# Fitting an antibody Fv to glycine dehydrogenase

The binder covers a patch of glycine dehydrogenase from Enterobacterales where a glutamate-rich stretch of loop and short helix lies beside helices bearing hydrophobic side chains.

Target sequence: MNNSAVQKPVSDAEIDALAEQVKKQIDQLFAAEAIHANAVQQQMLASHVRAMALRSLTGEPLPEVEAELFEDISPESMRLAQQVVDLFGNLPREETWLLSVHFEVAKSN

Starting Fv: VH: QVQLVQSGAEVKKPGASVKVSCKASGYTFTAAKMNWVRQAPGQGLEWMGWISPISGKTDYAQKVQGRVTMTADTSTSTAYMDLRSLRSDDTAVYYCARRDYLYPYTPFAVWGQGTTVTVSS VL: DIVMTQTPLSLSVTPGQPASISCKSSQSLGEGSRFIPLYWYLQKPGQPPQLLIYEASNRASGVPDRFSGSGSGTDFTLKISRVEAEDVGIYYCMQDEKRPYTFGQGTKVEIK

All structures here are computer models, and all outcomes are predictions drawn from them, not measurements. Binder residues carry the prefix VH or VL, and unprefixed residues belong to the target. Numbering is sequential along each chain. Each round mutates the reference, meaning the best design so far.

## Round 1: VH Ile54Arg

The VH Ile54Arg variant seems, by prediction, to bind far less strongly than the reference. The isoleucine, in CDR-H2, rests against Glu104. Arginine might be expected to pair with that acid, but the variant cannot be reliably placed on the target, so no contacts explain the loss. Isoleucine stays.

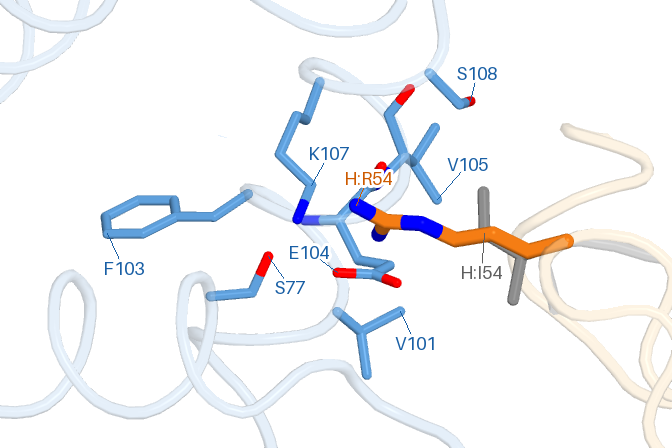
VH Ile54Arg overlaid on the reference pose near Glu104 and Val105, with the old side chain gray, the new one orange and target residues blue. Dashes in these pictures mark polar contacts in a single prediction; a bond that most other predictions lack is treated as absent in the text.

## Round 2: VH Thr30Ser/VL Ser33Tyr

VH Thr30Ser/VL Ser33Tyr is a predicted setback. Either residue at VH 30 only grazes Val105. In CDR-L1, tyrosine gives up the hydrogen bond from VL Ser33 to Glu64, and elsewhere VH Tyr101 stops packing against Asp72. The lost bond is a plausible cause, though neither mutation is tested alone. Both are dropped.

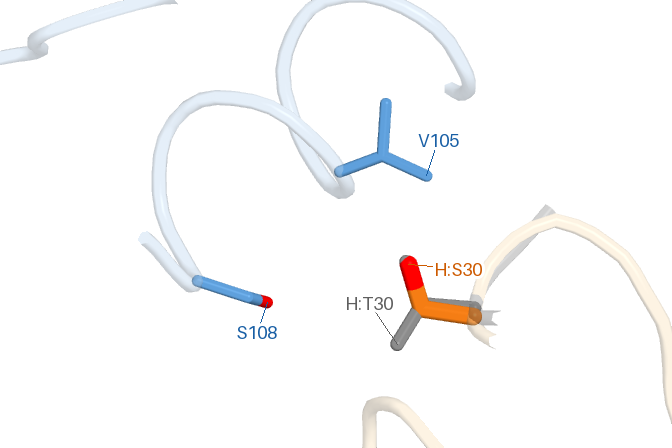
VH Thr30Ser beside Val105 and Ser108.

## Round 3: VH Lys57Arg/VH Tyr101Lys

With VH Lys57Arg/VH Tyr101Lys in place, modelled binding is far worse. In the reference, VH Lys57 leans on Asp72, while VH Tyr101 in CDR-H3 hydrogen-bonds to that acid and nestles among Leu69, Phe70, Ile73 and Val101. The variant finds no dependable pose and is discarded. Lysine probably cannot replace the broad aromatic ring, although the arginine may also contribute.

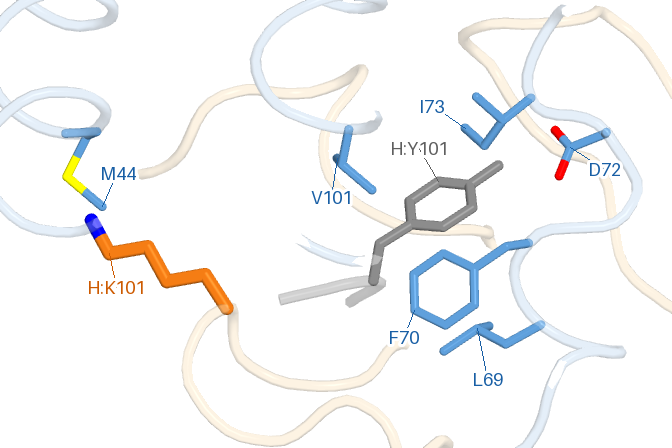
VH Tyr101Lys overlaid on the reference pose among Leu69, Phe70, Asp72, Ile73 and Val101.

## Round 4: VL Asp96Thr

The VL Asp96Thr form is predicted to grip the target far more tightly. This CDR-L3 aspartate has no stable target contact, whereas threonine hydrogen-bonds to Glu66. Other residues engage too: VH Arg99 gains a salt bridge to Glu68 and packing against Leu69, and VL Tyr101 hydrogen-bonds to Glu68. Removing a negative charge likely lets the acidic stretch settle closer. This variant becomes the reference.

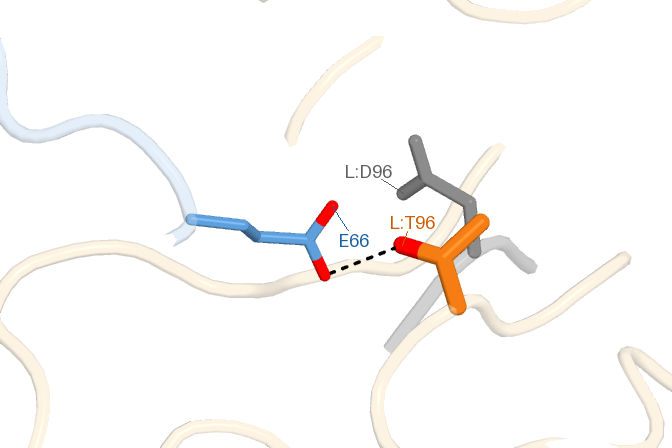
VL Asp96Thr beside Glu66.

## Round 5: VH Tyr105Arg

The VH Tyr105Arg mutation is about neutral for computed affinity. The CDR-H3 tyrosine hydrogen-bonds to the Pro63 backbone and lies against Pro63 and Val65. Arginine keeps only the Pro63 packing, which suggests that the other contacts are dispensable or that its positive charge compensates. The reference keeps tyrosine.

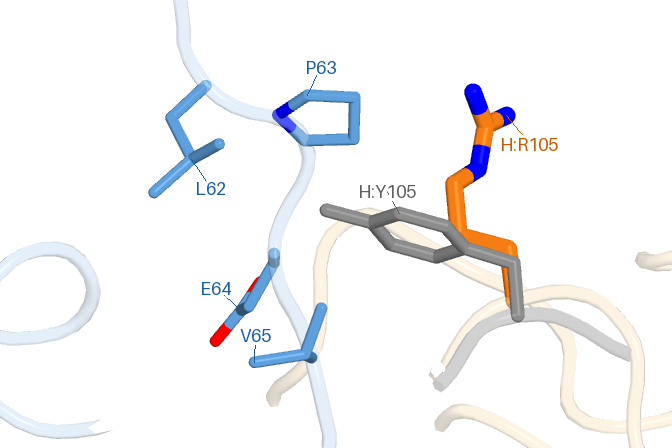
VH Tyr105Arg beside Pro63, Glu64 and Val65.

## Round 6: VH Ser52Glu

Think of VH Ser52Glu as a large downgrade to predicted binding. The small CDR-H2 serine hydrogen-bonds to Asp72, and with glutamate no convincing complex forms. A longer, negatively charged side chain would probably both crowd and repel Asp72. Serine stays.

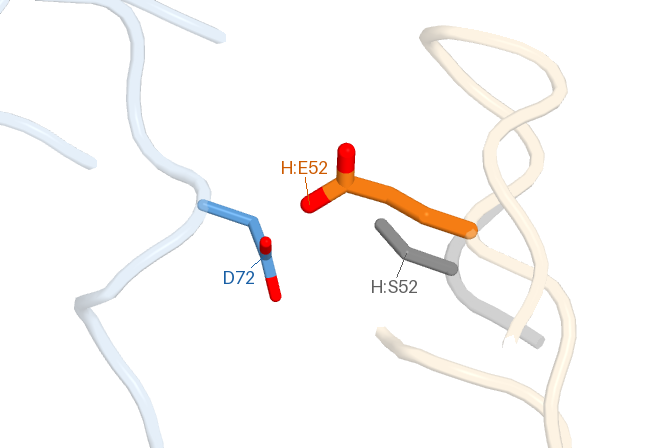
VH Ser52Glu beside Asp72.

## Round 7: VH Ser55Asn/VL Arg34Leu

The VH Ser55Asn/VL Arg34Leu variant appears in the models to bind less strongly. VH Ser55 packs against Asp72 and hydrogen-bonds to it, while asparagine offers only a bond to its backbone. VL Arg34 holds Glu64 through packing and a backbone hydrogen bond, while leucine hardly reaches it. Either loosened hold could explain the decline, and neither mutation is kept.

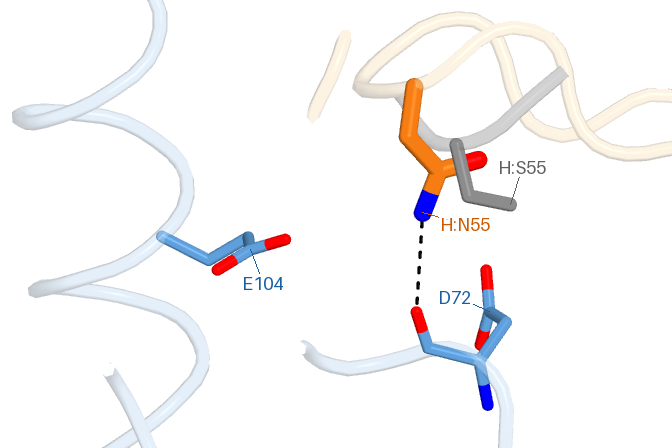
VH Ser55Asn near Asp72 and Glu104.

## Round 8: VH Thr30Asn/VH Ser55Thr

VH Thr30Asn/VH Ser55Thr is expected to be a wash. VH 30 trades a faint touch on Val105 for one on Ser108. VH Thr55 preserves the hydroxyl and the Asp72 contacts, adding packing against Ile73 and Glu104. Packing also shifts elsewhere, mostly as gains, yet the extra contacts bring no clear benefit. The reference stands.

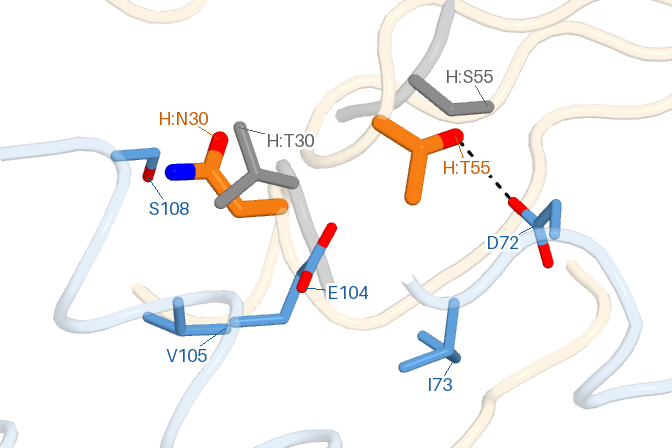
VH Thr30Asn/VH Ser55Thr with Asp72, Ile73, Glu104, Val105 and Ser108.

## Round 9: VH Tyr105Gly/VL Arg99Tyr

With VH Tyr105Gly/VL Arg99Tyr, the Fv is predicted to bind worse. Glycine abandons Pro63 and Val65. In CDR-L3, tyrosine still lies against Glu68 but cannot reproduce the arginine's salt bridges to Glu68 and Glu71. Glu68 also loses its bridge to VH Arg99 and its hydrogen bond to VL Tyr101. Lost packing and lost charge pairing may both matter, and the pair is dropped.

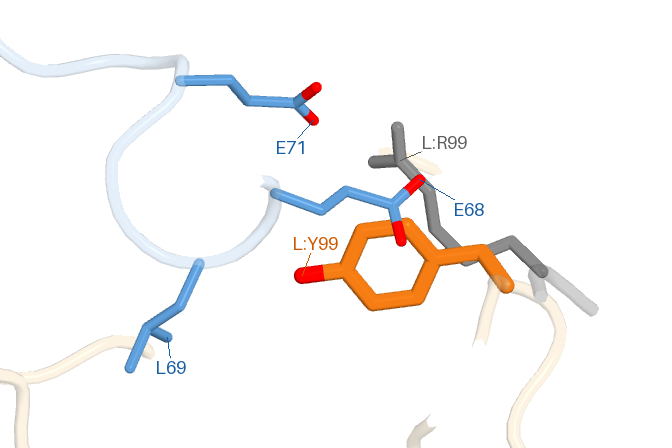
VL Arg99Tyr near Glu68, Leu69 and Glu71.

## Round 10: VH Arg99Phe/VH Tyr105Arg

The VH Arg99Phe/VH Tyr105Arg form has a far weaker modelled grip. Phenylalanine preserves the CDR-H3 packing against Leu69 but forfeits salt bridges to Glu66 and Glu68. VL Thr96 and VL Tyr101 lose their hydrogen bonds to those acids, and VL Glu97 now sits near the like-charged Glu66. VH Arg105 again keeps only Pro63 packing. Since that mutation is neutral alone, losing VH Arg99 is the likely cause. The reference is unchanged.

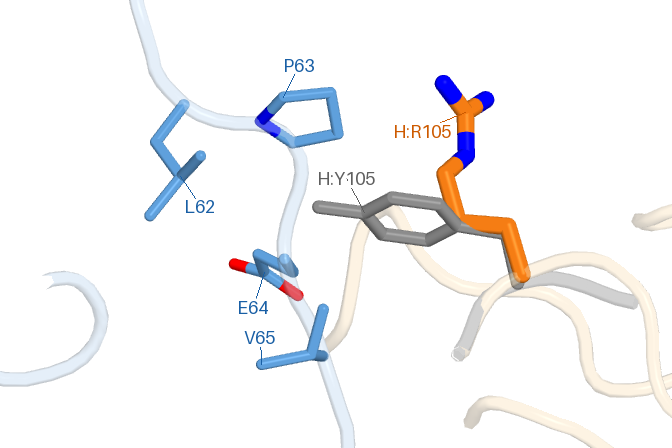
VH Tyr105Arg near Leu62, Pro63, Glu64 and Val65.

## Round 11: VH Lys33Tyr/VH Leu102Phe

The VH Lys33Tyr/VH Leu102Phe pair sharply reduces predicted affinity. VH Lys33, in CDR-H1, normally forms a salt bridge with Asp72, packs against Leu69 and hydrogen-bonds to its backbone. VH Leu102 sits against Val101 and His102. The variant has no trustworthy pose, leaving lost charge and added bulk as possible explanations. It is set aside.

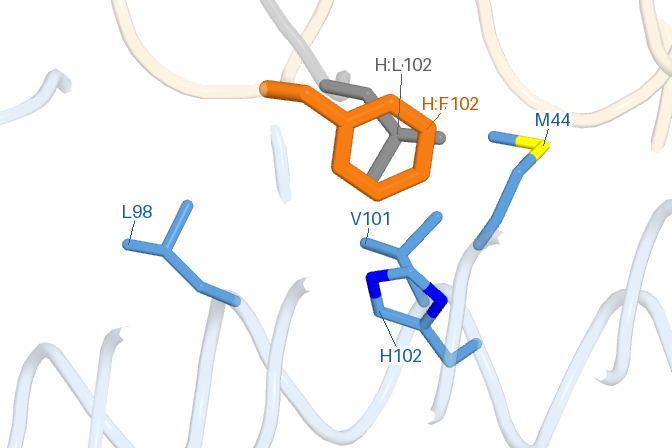
VH Leu102Phe among Met44, Leu98, Val101 and His102.

## Round 12: VH Pro104Ile/VL Arg34Glu

Read VH Pro104Ile/VL Arg34Glu as a steep downgrade to computed binding. In the reference, the proline contacts Val65 and the arginine holds Glu64, but the variant's placement is uncertain. Glutamate may repel Glu64, and removing proline may reshape CDR-H3. Neither is carried forward.

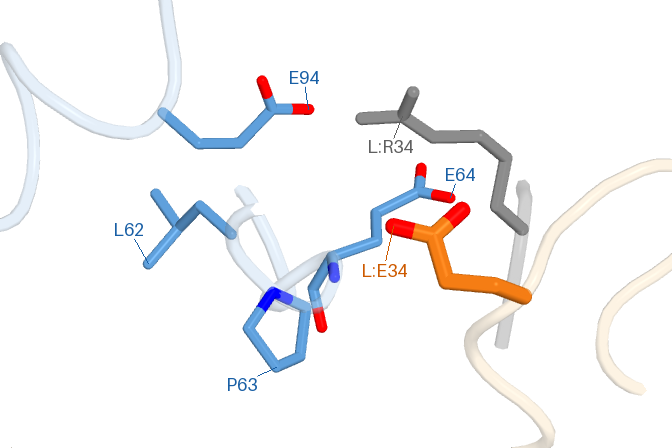
VL Arg34Glu overlaid on the reference pose near Pro63, Glu64 and Glu94.

## Round 13: VH Trp50Asn/VL Phe35Lys

The VH Trp50Asn/VL Phe35Lys variant seems to bind less strongly, as modelled. VH 50 loses its light touch on Glu71, and VL Arg99 stops packing against Glu68. Lysine at VL 35 lies against Glu64 and Glu66, as phenylalanine does, without forming a salt bridge. These small changes do not clearly explain the decline. Both mutations are dropped.

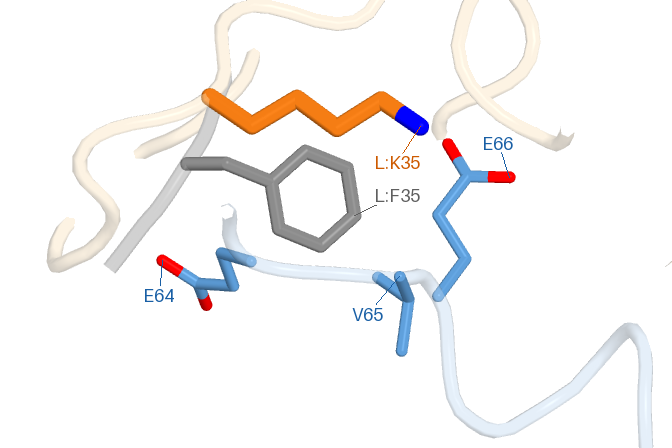
VL Phe35Lys beside Glu64, Val65 and Glu66.

## Round 14: VH Gly56Asp/VL Arg34Ser

VH Gly56Asp/VL Arg34Ser is a predicted improvement. VH 56 makes no lasting target contact before or after. Serine at VL 34 keeps the backbone hydrogen bond to Glu64 and replaces arginine's packing with a second hydrogen bond. A short hydroxyl may suit this acid better, although an indirect effect of VH Asp56 remains possible. Both mutations enter the reference.

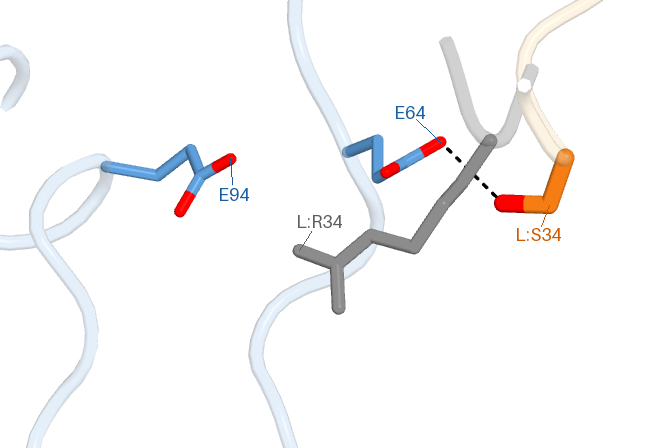
VL Arg34Ser near Glu64 and Glu94.

## Round 15: VH Ser52Asp/VL Phe35Asp

With VH Ser52Asp/VL Phe35Asp in place, expected binding is far worse. One carboxylate replaces the hydroxyl bonded to Asp72, and another replaces the ring lying against Glu64 and Glu66. No reliable pose emerges. Repulsion is plausible at both sites and agrees with round 6. The pair is discarded.

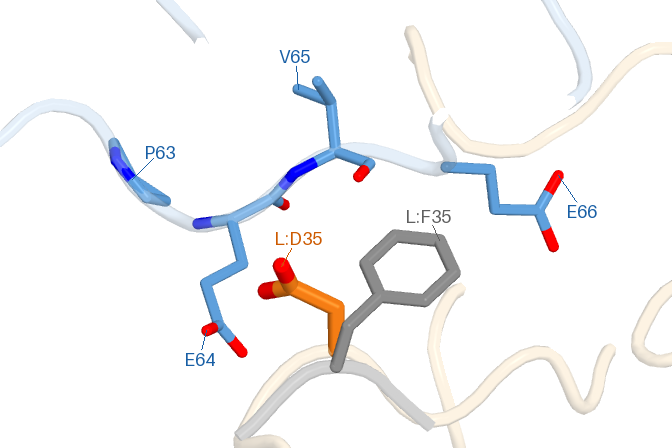
VL Phe35Asp overlaid on the reference pose beside Glu64, Val65 and Glu66.

## Round 16: VH Thr30Leu/VL Phe35Leu

The VH Thr30Leu/VL Phe35Leu form is predicted to grip more tightly. In CDR-H1, leucine packs against Val105, which threonine only brushes, although VH Thr28 loses its own packing there. VL Leu35 retains Glu64 and Glu66, adds Val65 and gains a backbone hydrogen bond to Glu64. Better fit at either site could account for the gain, and both are kept.

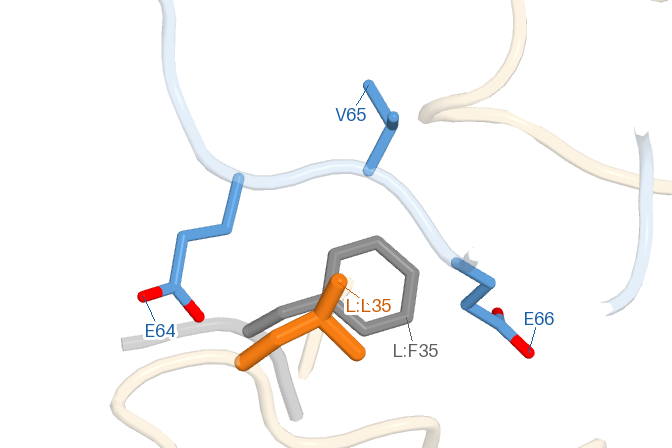
VL Phe35Leu beside Glu64, Val65 and Glu66.

## What this target wants from a binder

The best design carries VH Thr30Leu/VH Gly56Asp/VL Arg34Ser/VL Phe35Leu/VL Asp96Thr. Its interface is confidently modelled, and its predicted binding is far better than that of the starting Fv.

Final Fv: VH: QVQLVQSGAEVKKPGASVKVSCKASGYTFLAAKMNWVRQAPGQGLEWMGWISPISDKTDYAQKVQGRVTMTADTSTSTAYMDLRSLRSDDTAVYYCARRDYLYPYTPFAVWGQGTTVTVSS VL: DIVMTQTPLSLSVTPGQPASISCKSSQSLGEGSSLIPLYWYLQKPGQPPQLLIYEASNRASGVPDRFSGSGSGTDFTLKISRVEAEDVGIYYCMQTEKRPYTFGQGTKVEIK

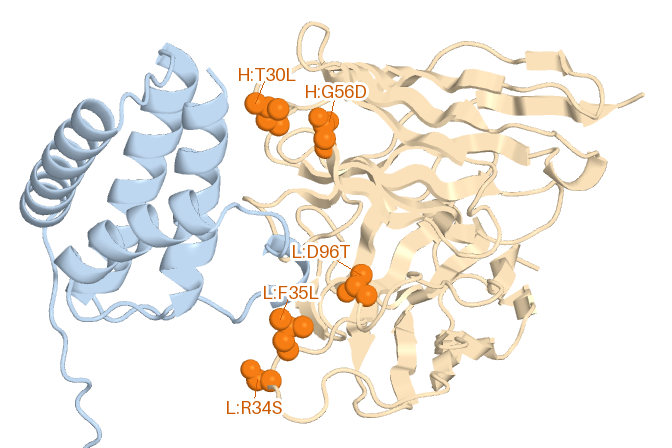
The final complex, with the target pale blue, the binder pale orange and side chains that differ from the start as orange spheres.

The predictions favor precisely placed partners for the target's acids. Positive side chains suit VH 99 against Glu66 and Glu68, VL 99 against Glu68 and Glu71, and VH 33 against Asp72. Small hydroxyl residues suit VH 52 and VH 55 at Asp72, VL 33 and VL 34 at Glu64, and VL 96 at Glu66. Only the gain at VL 96 is traced to a single mutation.

Around this polar network, the favored design uses an aromatic ring at VH 101 and aliphatic packing at VH 30, VH 54, VH 102, VH 104 and VL 35, though most of that evidence comes from paired mutations. VH 105 accepts tyrosine or arginine.

Above all, the predictions argue against pointing carboxylates at the acids from Glu64 to Asp72 or removing established salt bridges. They also discourage adding positive charge merely because an acid is near, especially in place of a hydrophobic side chain that already fits.